# Nanobody replacements against a CENP-V/GFA domain-containing protein

The target is a CENP-V/GFA domain-containing protein from Mastigocoleus testarum BC008.

Target sequence: MRQKLTGGCLCKSIRYEVDEVFDSGYCHCSMCRKLSGAPVLVWGVVKAPYFRLVKGTPTEYASSENGIRGFCPTCGSQLFYRNKVSDDIEINLGTLDNPELVEPKVHVFTDNQLSWFQLSDSLPRYQDNVIPDPEYRSGNSQ

Starting nanobody, numbered sequentially along the chain: EVQLVESGGGLVQAGGSLRLSCVASGITLSDNSVAWYRQPPGNERDWVATIFLGSTSYADSVKGRFTVSRDNAKNTLYLQMNSLEPEDTATYYCWDSRNRIWGQGTLVTVSS

Computed backbone of the complex, before any changes:
Amino acid sequence: MRQKLTGGCLCKSIRYEVDEVFDSGYCHCSMCRKLSGAPVLVWGVVKAPYFRLVKGTPTEYASSENGIRGFCPTCGSQLFYRNKVSDDIEINLGTLDNPELVEPKVHVFTDNQLSWFQLSDSLPRYQDNVIPDPEYRSGNSQ
Amino acid sequence: EVQLVESGGGLVQAGGSLRLSCVASGITLSDNSVAWYRQPPGNERDWVATIFLGSTSYADSVKGRFTVSRDNAKNTLYLQMNSLEPEDTATYYCWDSRNRIWGQGTLVTVSS
């Protein structure tokens, strides 16, 4: 059986449910860093039919030609990324009510990883996006 | 110029129905997350319903009574409001999350 996961923004004005997260990882790209204010963003991939807003509606920011980022306009919480040409939604796993139910499986864009931020796990590490999506690539590779 | 214009409000007796419309100009609703909010007299604006990527969601107070939909050819968002209660009295606003714009609102008054 699929386990329904719940989450939302800090102020609780936006709430969501997801039926399944089928992929997850750490994104070290400079865009994720700038948007979150953290050295890394941890994402989980959900198919659009398995994602539901149950309260409120996020504000959207077009971060590229096809990339859209959703956030709470009241408290600023960064909730998701979506690409117009995909039916995948990438939720910020830190916005889940029980984030320990989903473990990241990979590191991507490690060519942009900050030198003072090290993780000791043994997960696979890729310099680029494992999923071919140029909007995850950073302009800063050094 | 981006505009959202709501219409269809009015006075209705409890148990009645209304259909609100929100016509957008200067944007295409098909790519945006769009919602209905309402502001009861003397109160804060409350979320009512959202269309997000083809899925609909509703506040608990309106589930089963209200239906949000859109007509992409007419660039219009709708709210079908059934089994209206006096607590539904409010100014209803349309919201486009991408362009961050509100309509001017349409008043719904439900009398007992």

Every structure and binding outcome here is a prediction, with no affinity measurement behind it.

## p.Ser97Ile

The CDR3 mutant p.Ser97Ile underperforms the starting template in silico. The binder's Ser97 forms a backbone-to-backbone hydrogen bond with target Glu60, whereas the mutant cannot be placed reliably on the target. Such a bond needs the main chains close together, and a branched isoleucine may hinder their approach. Ser97 stays.

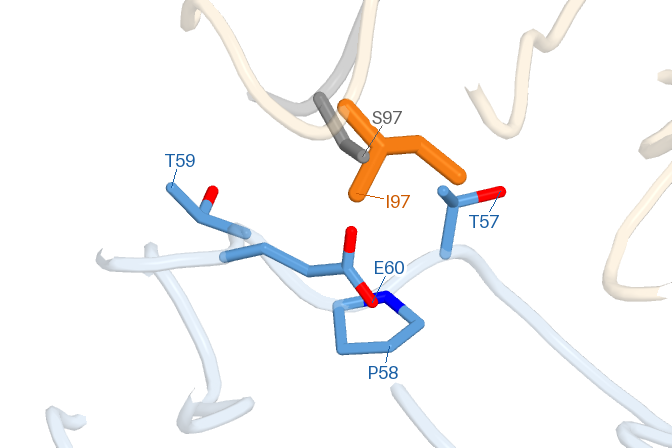
Close-up of p.Ser97Ile beside target Thr57 to Glu60, with the old side chain gray, the new one orange and target residues blue. Here and below, any dashes link polar atoms that lie close in one sampled model; the description keeps to bonds found in a majority of the models.

## p.Ser97Leu

With p.Ser97Leu, the modelled interface deteriorates sharply. No dependable binding arrangement emerges to preserve the backbone bond to target Glu60. Leucine branches farther from the main chain than isoleucine, so bulk seems a likelier shared problem than the position of the branch. The template is unchanged.

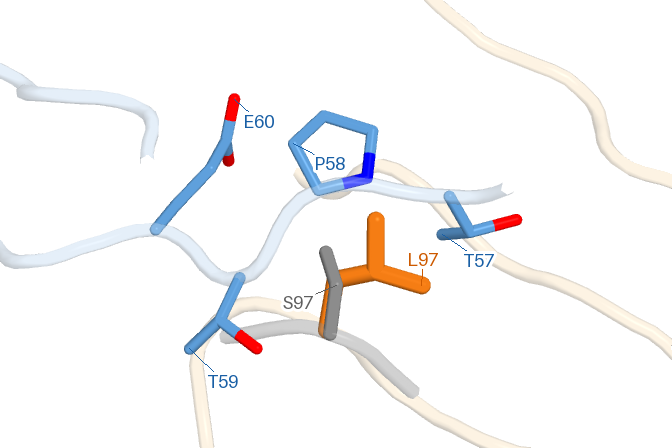
The p.Ser97Leu replacement near target Thr57, Pro58, Thr59 and Glu60.

## p.Leu53Met and p.Ser57Asn

The CDR2 mutant combining p.Leu53Met and p.Ser57Asn is predicted to bind better. The binder's Leu53 rests against target Arg82 and Ile89; methionine, longer and more flexible, keeps these partners and also reaches Ala48 and Asp87. The binder's Asn57 retains serine's hydrogen bond to the backbone of target Leu53 and now nestles against that residue, as does binder Thr50.

Broader surface contact plausibly explains the gain, although neither replacement can be credited alone. Both enter the template.

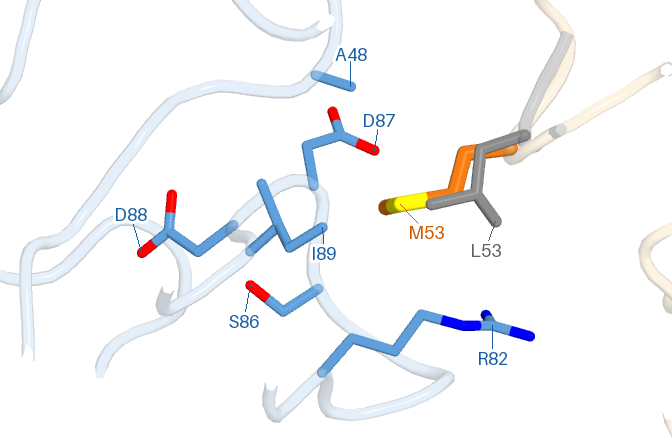
The p.Leu53Met replacement with target Ala48, Arg82, Asp87 and Ile89.

## p.Ser33Asn and p.Thr50Gln

Together, p.Ser33Asn in CDR1 and p.Thr50Gln in CDR2 are predicted to be very damaging. In the template, Ser33 lies against target Glu60 and hydrogen-bonds to it, while Thr50 touches target Leu53 and Thr57 and hydrogen-bonds to the latter. The mutant's position on the target is uncertain. Amides can also form hydrogen bonds, but either or both may be too long for sites occupied by short hydroxyl side chains. Neither is kept.

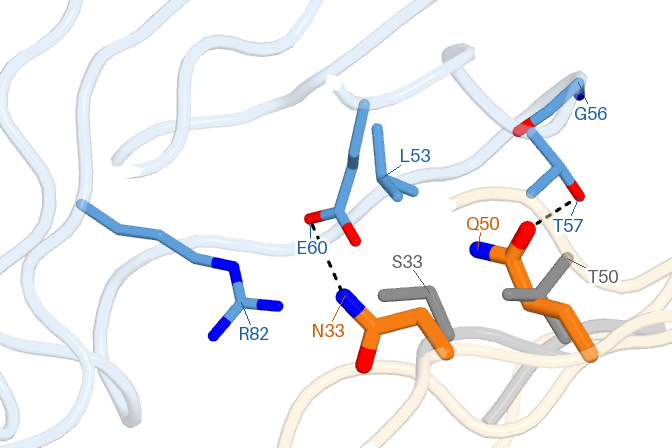
The p.Ser33Asn and p.Thr50Gln replacements near target Leu53, Thr57 and Glu60.

## p.Ser33Val

The mutant p.Ser33Val falls far below the template in silico. Serine's hydroxyl suits the carboxylate of target Glu60, whereas valine offers a larger, branched hydrocarbon with no side-chain hydrogen bond donor. The model finds no convincing complex, perhaps because of both crowding and lost polarity. Serine remains.

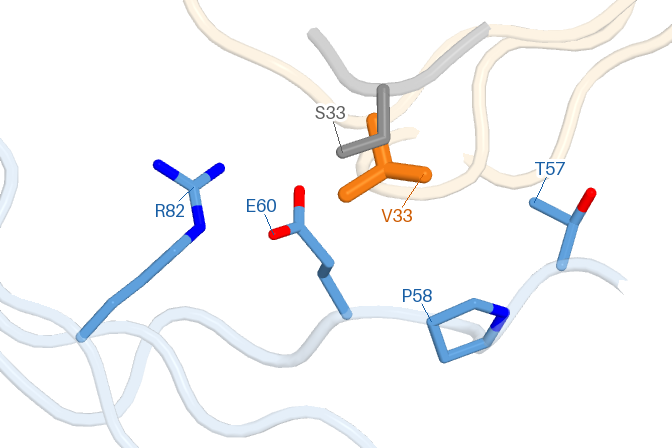
The p.Ser33Val replacement with target Thr57, Pro58, Glu60 and Arg82.

## p.Thr50Pro

Binding is predicted to be much worse with p.Thr50Pro. The template's threonine contacts target Leu53 and hydrogen-bonds to target Thr57, but the mutant has no trustworthy docking geometry. Proline lacks both the hydroxyl and a backbone amide hydrogen, and its ring may distort the start of CDR2. The replacement is dropped.

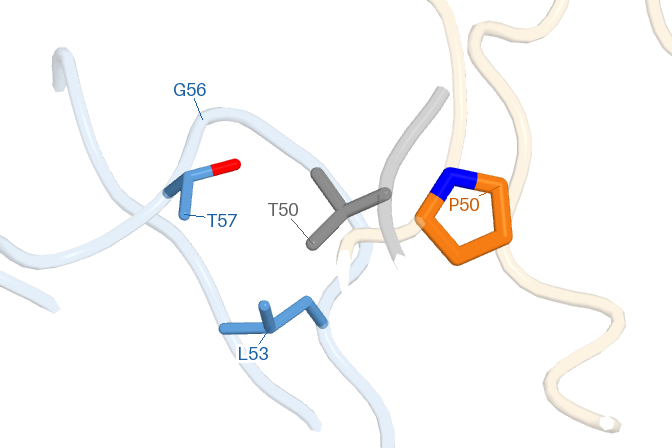
The p.Thr50Pro mutant laid onto the template's pose, near target Leu53, Gly56 and Thr57.

## p.Phe52Leu and p.Trp95Ile

The modelled interface deteriorates greatly when p.Phe52Leu in CDR2 is paired with p.Trp95Ile in CDR3. The binder's Phe52 sits against a hydrophobic patch of target Phe51, Leu53, Phe80 and Ile89, while its Trp95 only grazes target Thr59. No reliable complex is obtained for the mutant. Leucine may cover the patch less well than a flat aromatic ring, but the paired change leaves the cause open. The template stands.

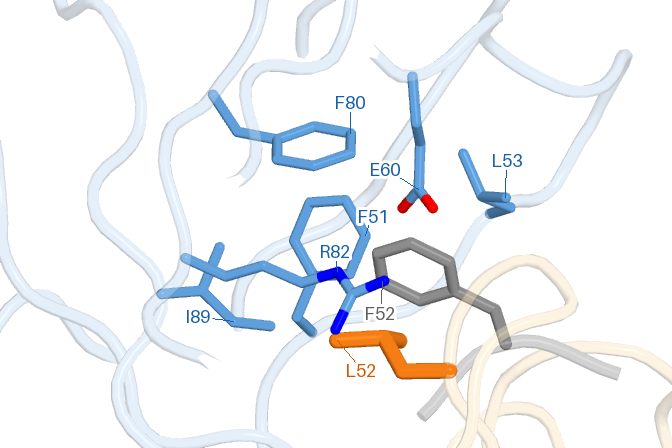
The p.Phe52Leu replacement among target Phe51, Leu53, Phe80 and Ile89.

## p.Ala35Thr and p.Arg98Phe

Combining p.Ala35Thr in CDR1 with p.Arg98Phe in CDR3 is predicted to be highly damaging. The template's Ala35 meets target Thr57, and its Arg98 lies along target Ile68; the mutant's placement is unresolved. Threonine could crowd the first contact, and phenylalanine trades a flexible, charged chain for a rigid ring near target Glu60. Their effects cannot be separated, and both are discarded.

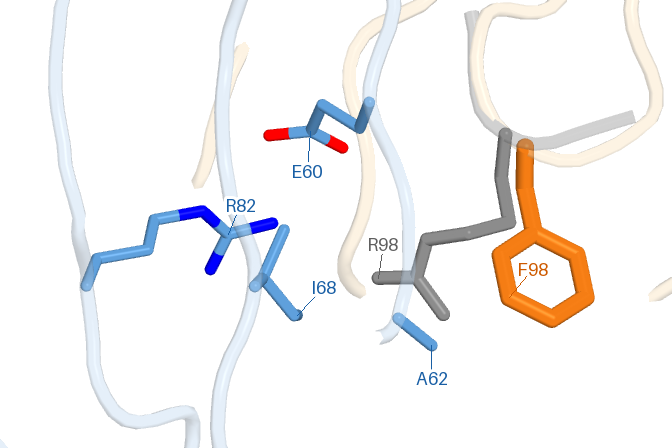
The p.Arg98Phe replacement, with the mutant laid onto the template's pose, near target Glu60, Ala62, Ile68 and Arg82.

## p.Ser97Ala

In silico, p.Ser97Ala outperforms the template. In the current template, Ser97 only brushes target Thr57 to Glu60, without the backbone bond seen in the starting design. Alanine restores that bond to Glu60. Since the bond needs no side-chain hydroxyl, a compact methyl group may simply let the main chains settle together, which also fits the poorer predictions for isoleucine and leucine. Ala97 joins the template.

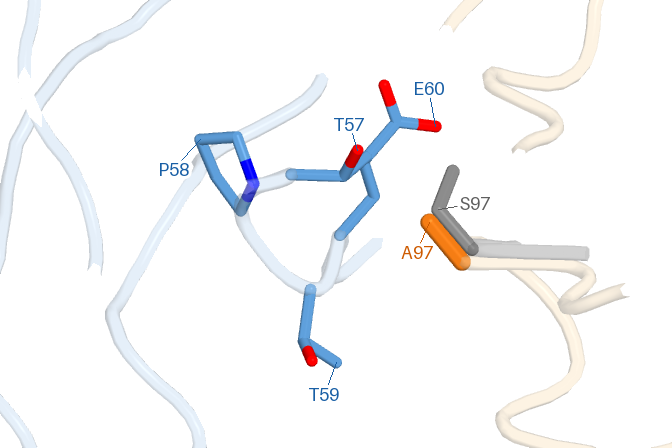
The p.Ser97Ala replacement alongside target Thr57 to Glu60.

## p.Thr50Asp and p.Asn57Gly

The mutant carrying p.Thr50Asp and p.Asn57Gly is predicted to bind far worse. Both original binder residues touch target Leu53, with Thr50 hydrogen-bonding to target Thr57 and Asn57 to the Leu53 backbone. The model cannot settle on a complex for the mutant. Aspartate brings charge beside a hydrophobic residue, while glycine removes a side chain and loosens the backbone; either could be responsible. Neither carries forward.

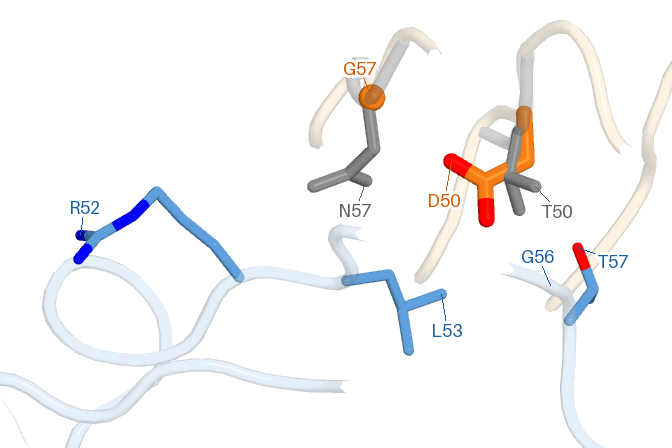
The p.Thr50Asp and p.Asn57Gly mutant laid onto the template's pose, beside target Arg52, Leu53, Gly56 and Thr57.

## p.Arg98Lys

The p.Arg98Lys mutant underperforms in silico. The template's Arg98 forms a salt bridge with target Glu60 and leans on Ile68, though it also lies near the target's positively charged Arg82 and Lys84. Lysine only skims Glu60, and a new contact between binder Ala97 and Glu60 does not compensate. Positive charge alone seems insufficient: arginine's reach and broad guanidinium group probably matter. Arg98 is retained.

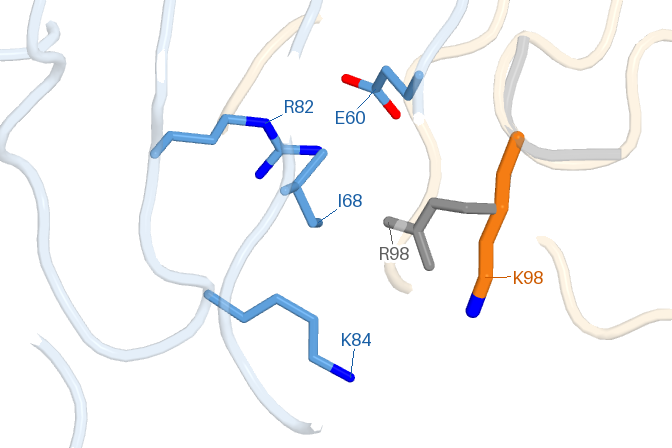
The p.Arg98Lys replacement with target Glu60, Ile68, Arg82 and Lys84.

## p.Ser33Ala

The modelled interface deteriorates with p.Ser33Ala. Alanine still touches target Glu60 and bonds to it through the binder's backbone, but serine's hydroxyl is gone. Elsewhere, binder Phe52 gains contact with target Arg82 and binder Arg98 with Glu60, while binder Met53 loses target Ala48. Alongside the valine result, this suggests that smallness preserves the binding arrangement and the hydroxyl adds something further. The template keeps serine.

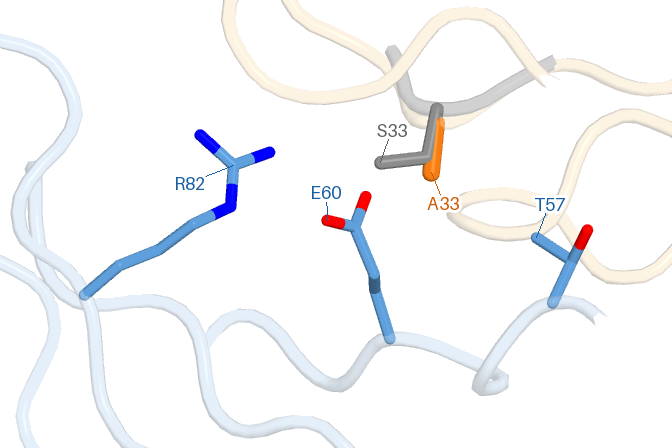
The p.Ser33Ala replacement near target Thr57, Glu60 and Arg82.

## p.Asn32Phe

The CDR1 replacement p.Asn32Phe is predicted to be tolerated, performing about as well as the template. Asparagine scarcely meets target Glu60, whereas phenylalanine settles against target Ala62 and Ile68. Binder Asp31 gains a salt bridge to target Lys84, Ser33 a backbone bond to target Glu60, and Trp95 a contact with target Pro58.

Meanwhile, binder Arg98 leaves target Ile68 and moves clear of target Arg82 and Lys84. The ring may partly take over an existing contact, but the contacts do not fully explain the lack of gain. Asn32 stays.

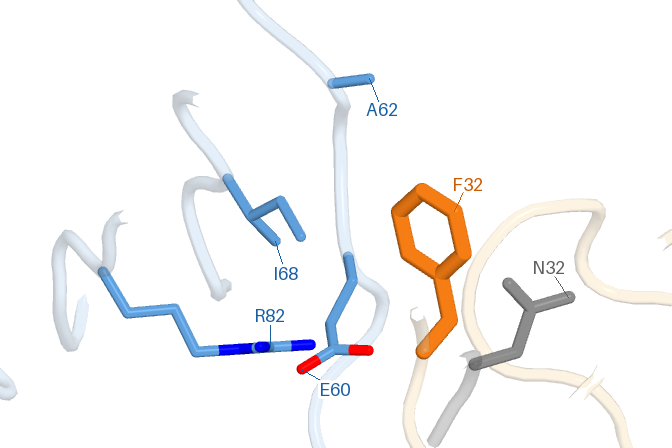
The p.Asn32Phe replacement with target Glu60, Ala62, Ile68 and Arg82.

## p.Trp95Leu

The replacement p.Trp95Leu is predicted to be advantageous. Tryptophan makes only glancing contact with target Thr57 and Thr59, and leucine has no consistent target partner. Binder Arg98 is no longer close to target Lys84, which may ease repulsion, although that separation also occurs with p.Asn32Phe without a net gain. The benefit may be indirect, through how CDR3 sits, and the contacts leave it largely unexplained. Leu95 becomes part of the template.

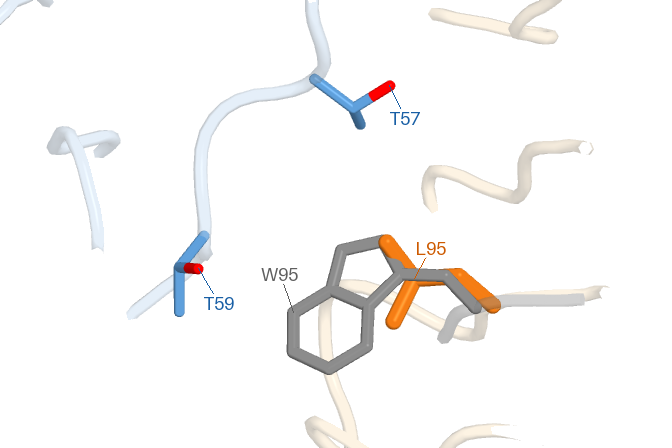
The p.Trp95Leu replacement near target Thr57 and Thr59.

## p.Ser33Tyr

With p.Ser33Tyr, predicted binding is far worse. Serine hydrogen-bonds to target Glu60, while the tyrosine mutant yields no credible complex. Tyrosine has a hydroxyl too, but carries it at the far end of a large ring, probably overfilling the site and misplacing the donor. It is not adopted.

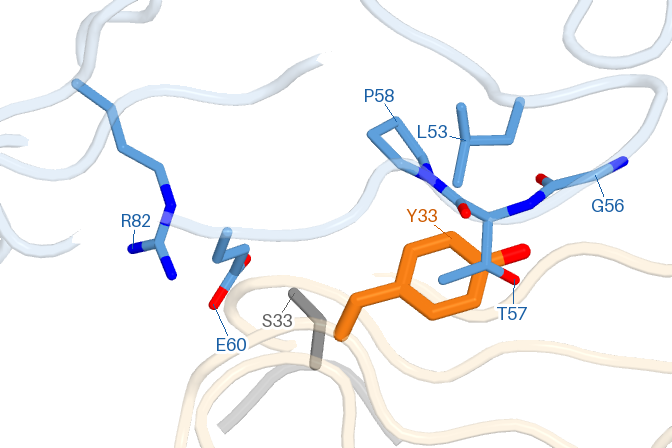
The p.Ser33Tyr mutant laid onto the template's pose, near target Leu53, Thr57, Pro58, Glu60 and Arg82.

## p.Thr50Ser

Against the template, p.Thr50Ser underperforms in silico. Serine keeps the hydrogen bond to target Thr57 but loses threonine's snug fit against target Leu53 and Thr57. Binder Met53 also loses target Ile89, and binder Arg98 its salt bridge to target Glu60. New contacts from binder Asn32 to target Arg82 and binder Ser33 to Glu60 do not make up the difference. Threonine's methyl group appears to help seat the interface, and Thr50 remains.

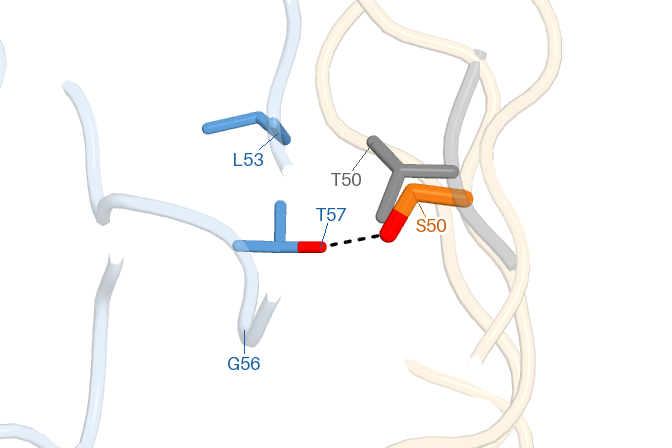
The p.Thr50Ser replacement beside target Leu53, Gly56 and Thr57.

## p.Ser33Met and p.Ala97Tyr

Pairing p.Ser33Met with p.Ala97Tyr makes the modelled interface deteriorate severely. The template's Ser33 and Ala97 both hydrogen-bond to target Glu60, and the mutant cannot be docked with any certainty. Added bulk is a plausible cause, consistent with the other enlargements at both positions, though each replacement's share is unknown. Both are set aside.

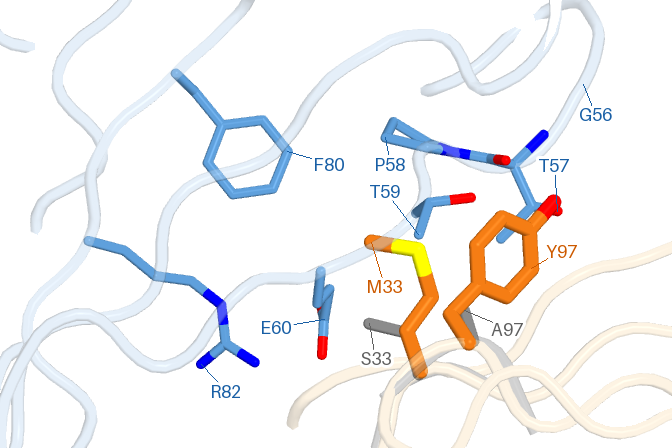
The p.Ser33Met and p.Ala97Tyr mutant laid onto the template's pose, near target Gly56 to Glu60, Phe80 and Arg82.

## p.Phe52Tyr

The p.Phe52Tyr mutant is predicted to bind worse. The ring keeps target Phe51, Leu53 and Phe80 but exchanges Ile89 for Pro58. Binder Ser33 shifts its hydrogen bond from target Glu60 to the backbone of target Pro58, while binder Asn32 bonds to Glu60 and touches target Arg82. Binder Met53 loses target Ala48 and Asp87. The added hydroxyl seems to suit this hydrophobic patch poorly and to disturb neighbouring contacts. Phe52 is kept.

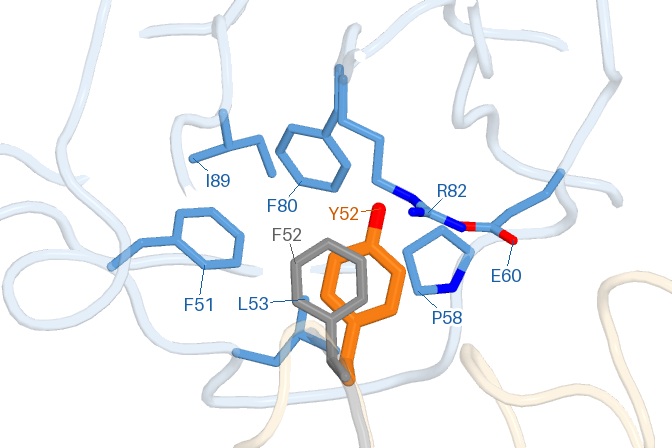
The p.Phe52Tyr replacement among target Phe51, Leu53, Pro58, Phe80 and Ile89.

## The resulting nanobody

The best design carries p.Leu53Met, p.Ser57Asn, p.Trp95Leu and p.Ser97Ala. It far outperforms the starting nanobody in silico, and its interface is modelled with confidence.

Final sequence: EVQLVESGGGLVQAGGSLRLSCVASGITLSDNSVAWYRQPPGNERDWVATIFMGSTNYADSVKGRFTVSRDNAKNTLYLQMNSLEPEDTATYYCLDARNRIWGQGTLVTVSS

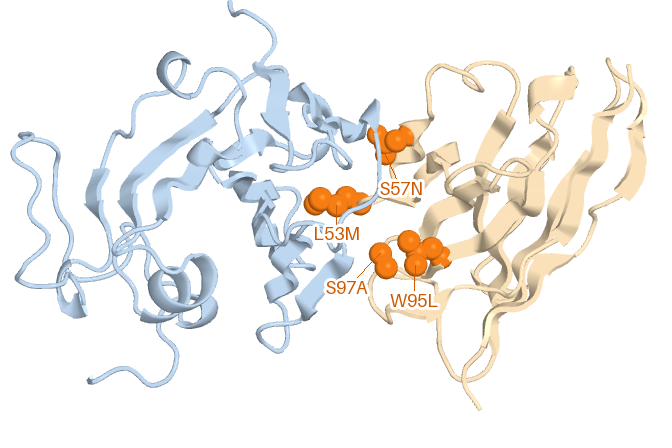
The whole final complex, with the target pale blue, the binder pale orange and side chains that differ from the start shown as orange spheres.

## What the predictions favor for this target

Around the target's strand residue Glu60, the predictions favor small, closely fitted binder residues with a long positive side chain nearby. Ser33 supplies a short hydrogen bond donor, Ala97 permits backbone pairing, and Arg98 forms a salt bridge while touching target Ile68. Binder Arg100, never varied, bonds to the Glu60 backbone and contacts target Thr59 and Phe71.

The target's loop residue Thr57 is held by binder Ala35, Thr50 and the unvaried framework residues Tyr37 and Trp47, with Trp47 also covering target Val54 to Gly56. At binder position 50, threonine's combination of hydroxyl and methyl is preferred.

The hydrophobic patch of target Phe51, Leu53, Phe80 and Ile89 favors a nonpolar aromatic ring at binder position 52. Beside it, the binder's flexible Met53, reaching toward target Ala48 and Asp87, and its polar Asn57, bonding to the target Leu53 backbone, are favored as a pair. Away from direct contact, leucine is preferred to tryptophan at binder position 95.

The predictions argue against bulk at binder positions 33 and 97, removing the hydroxyl at 33, proline or serine at 50, tyrosine at 52 and lysine at 98. They favor keeping the close fit around target Thr57 and Glu60, since new contacts elsewhere do not necessarily improve the modelled interface.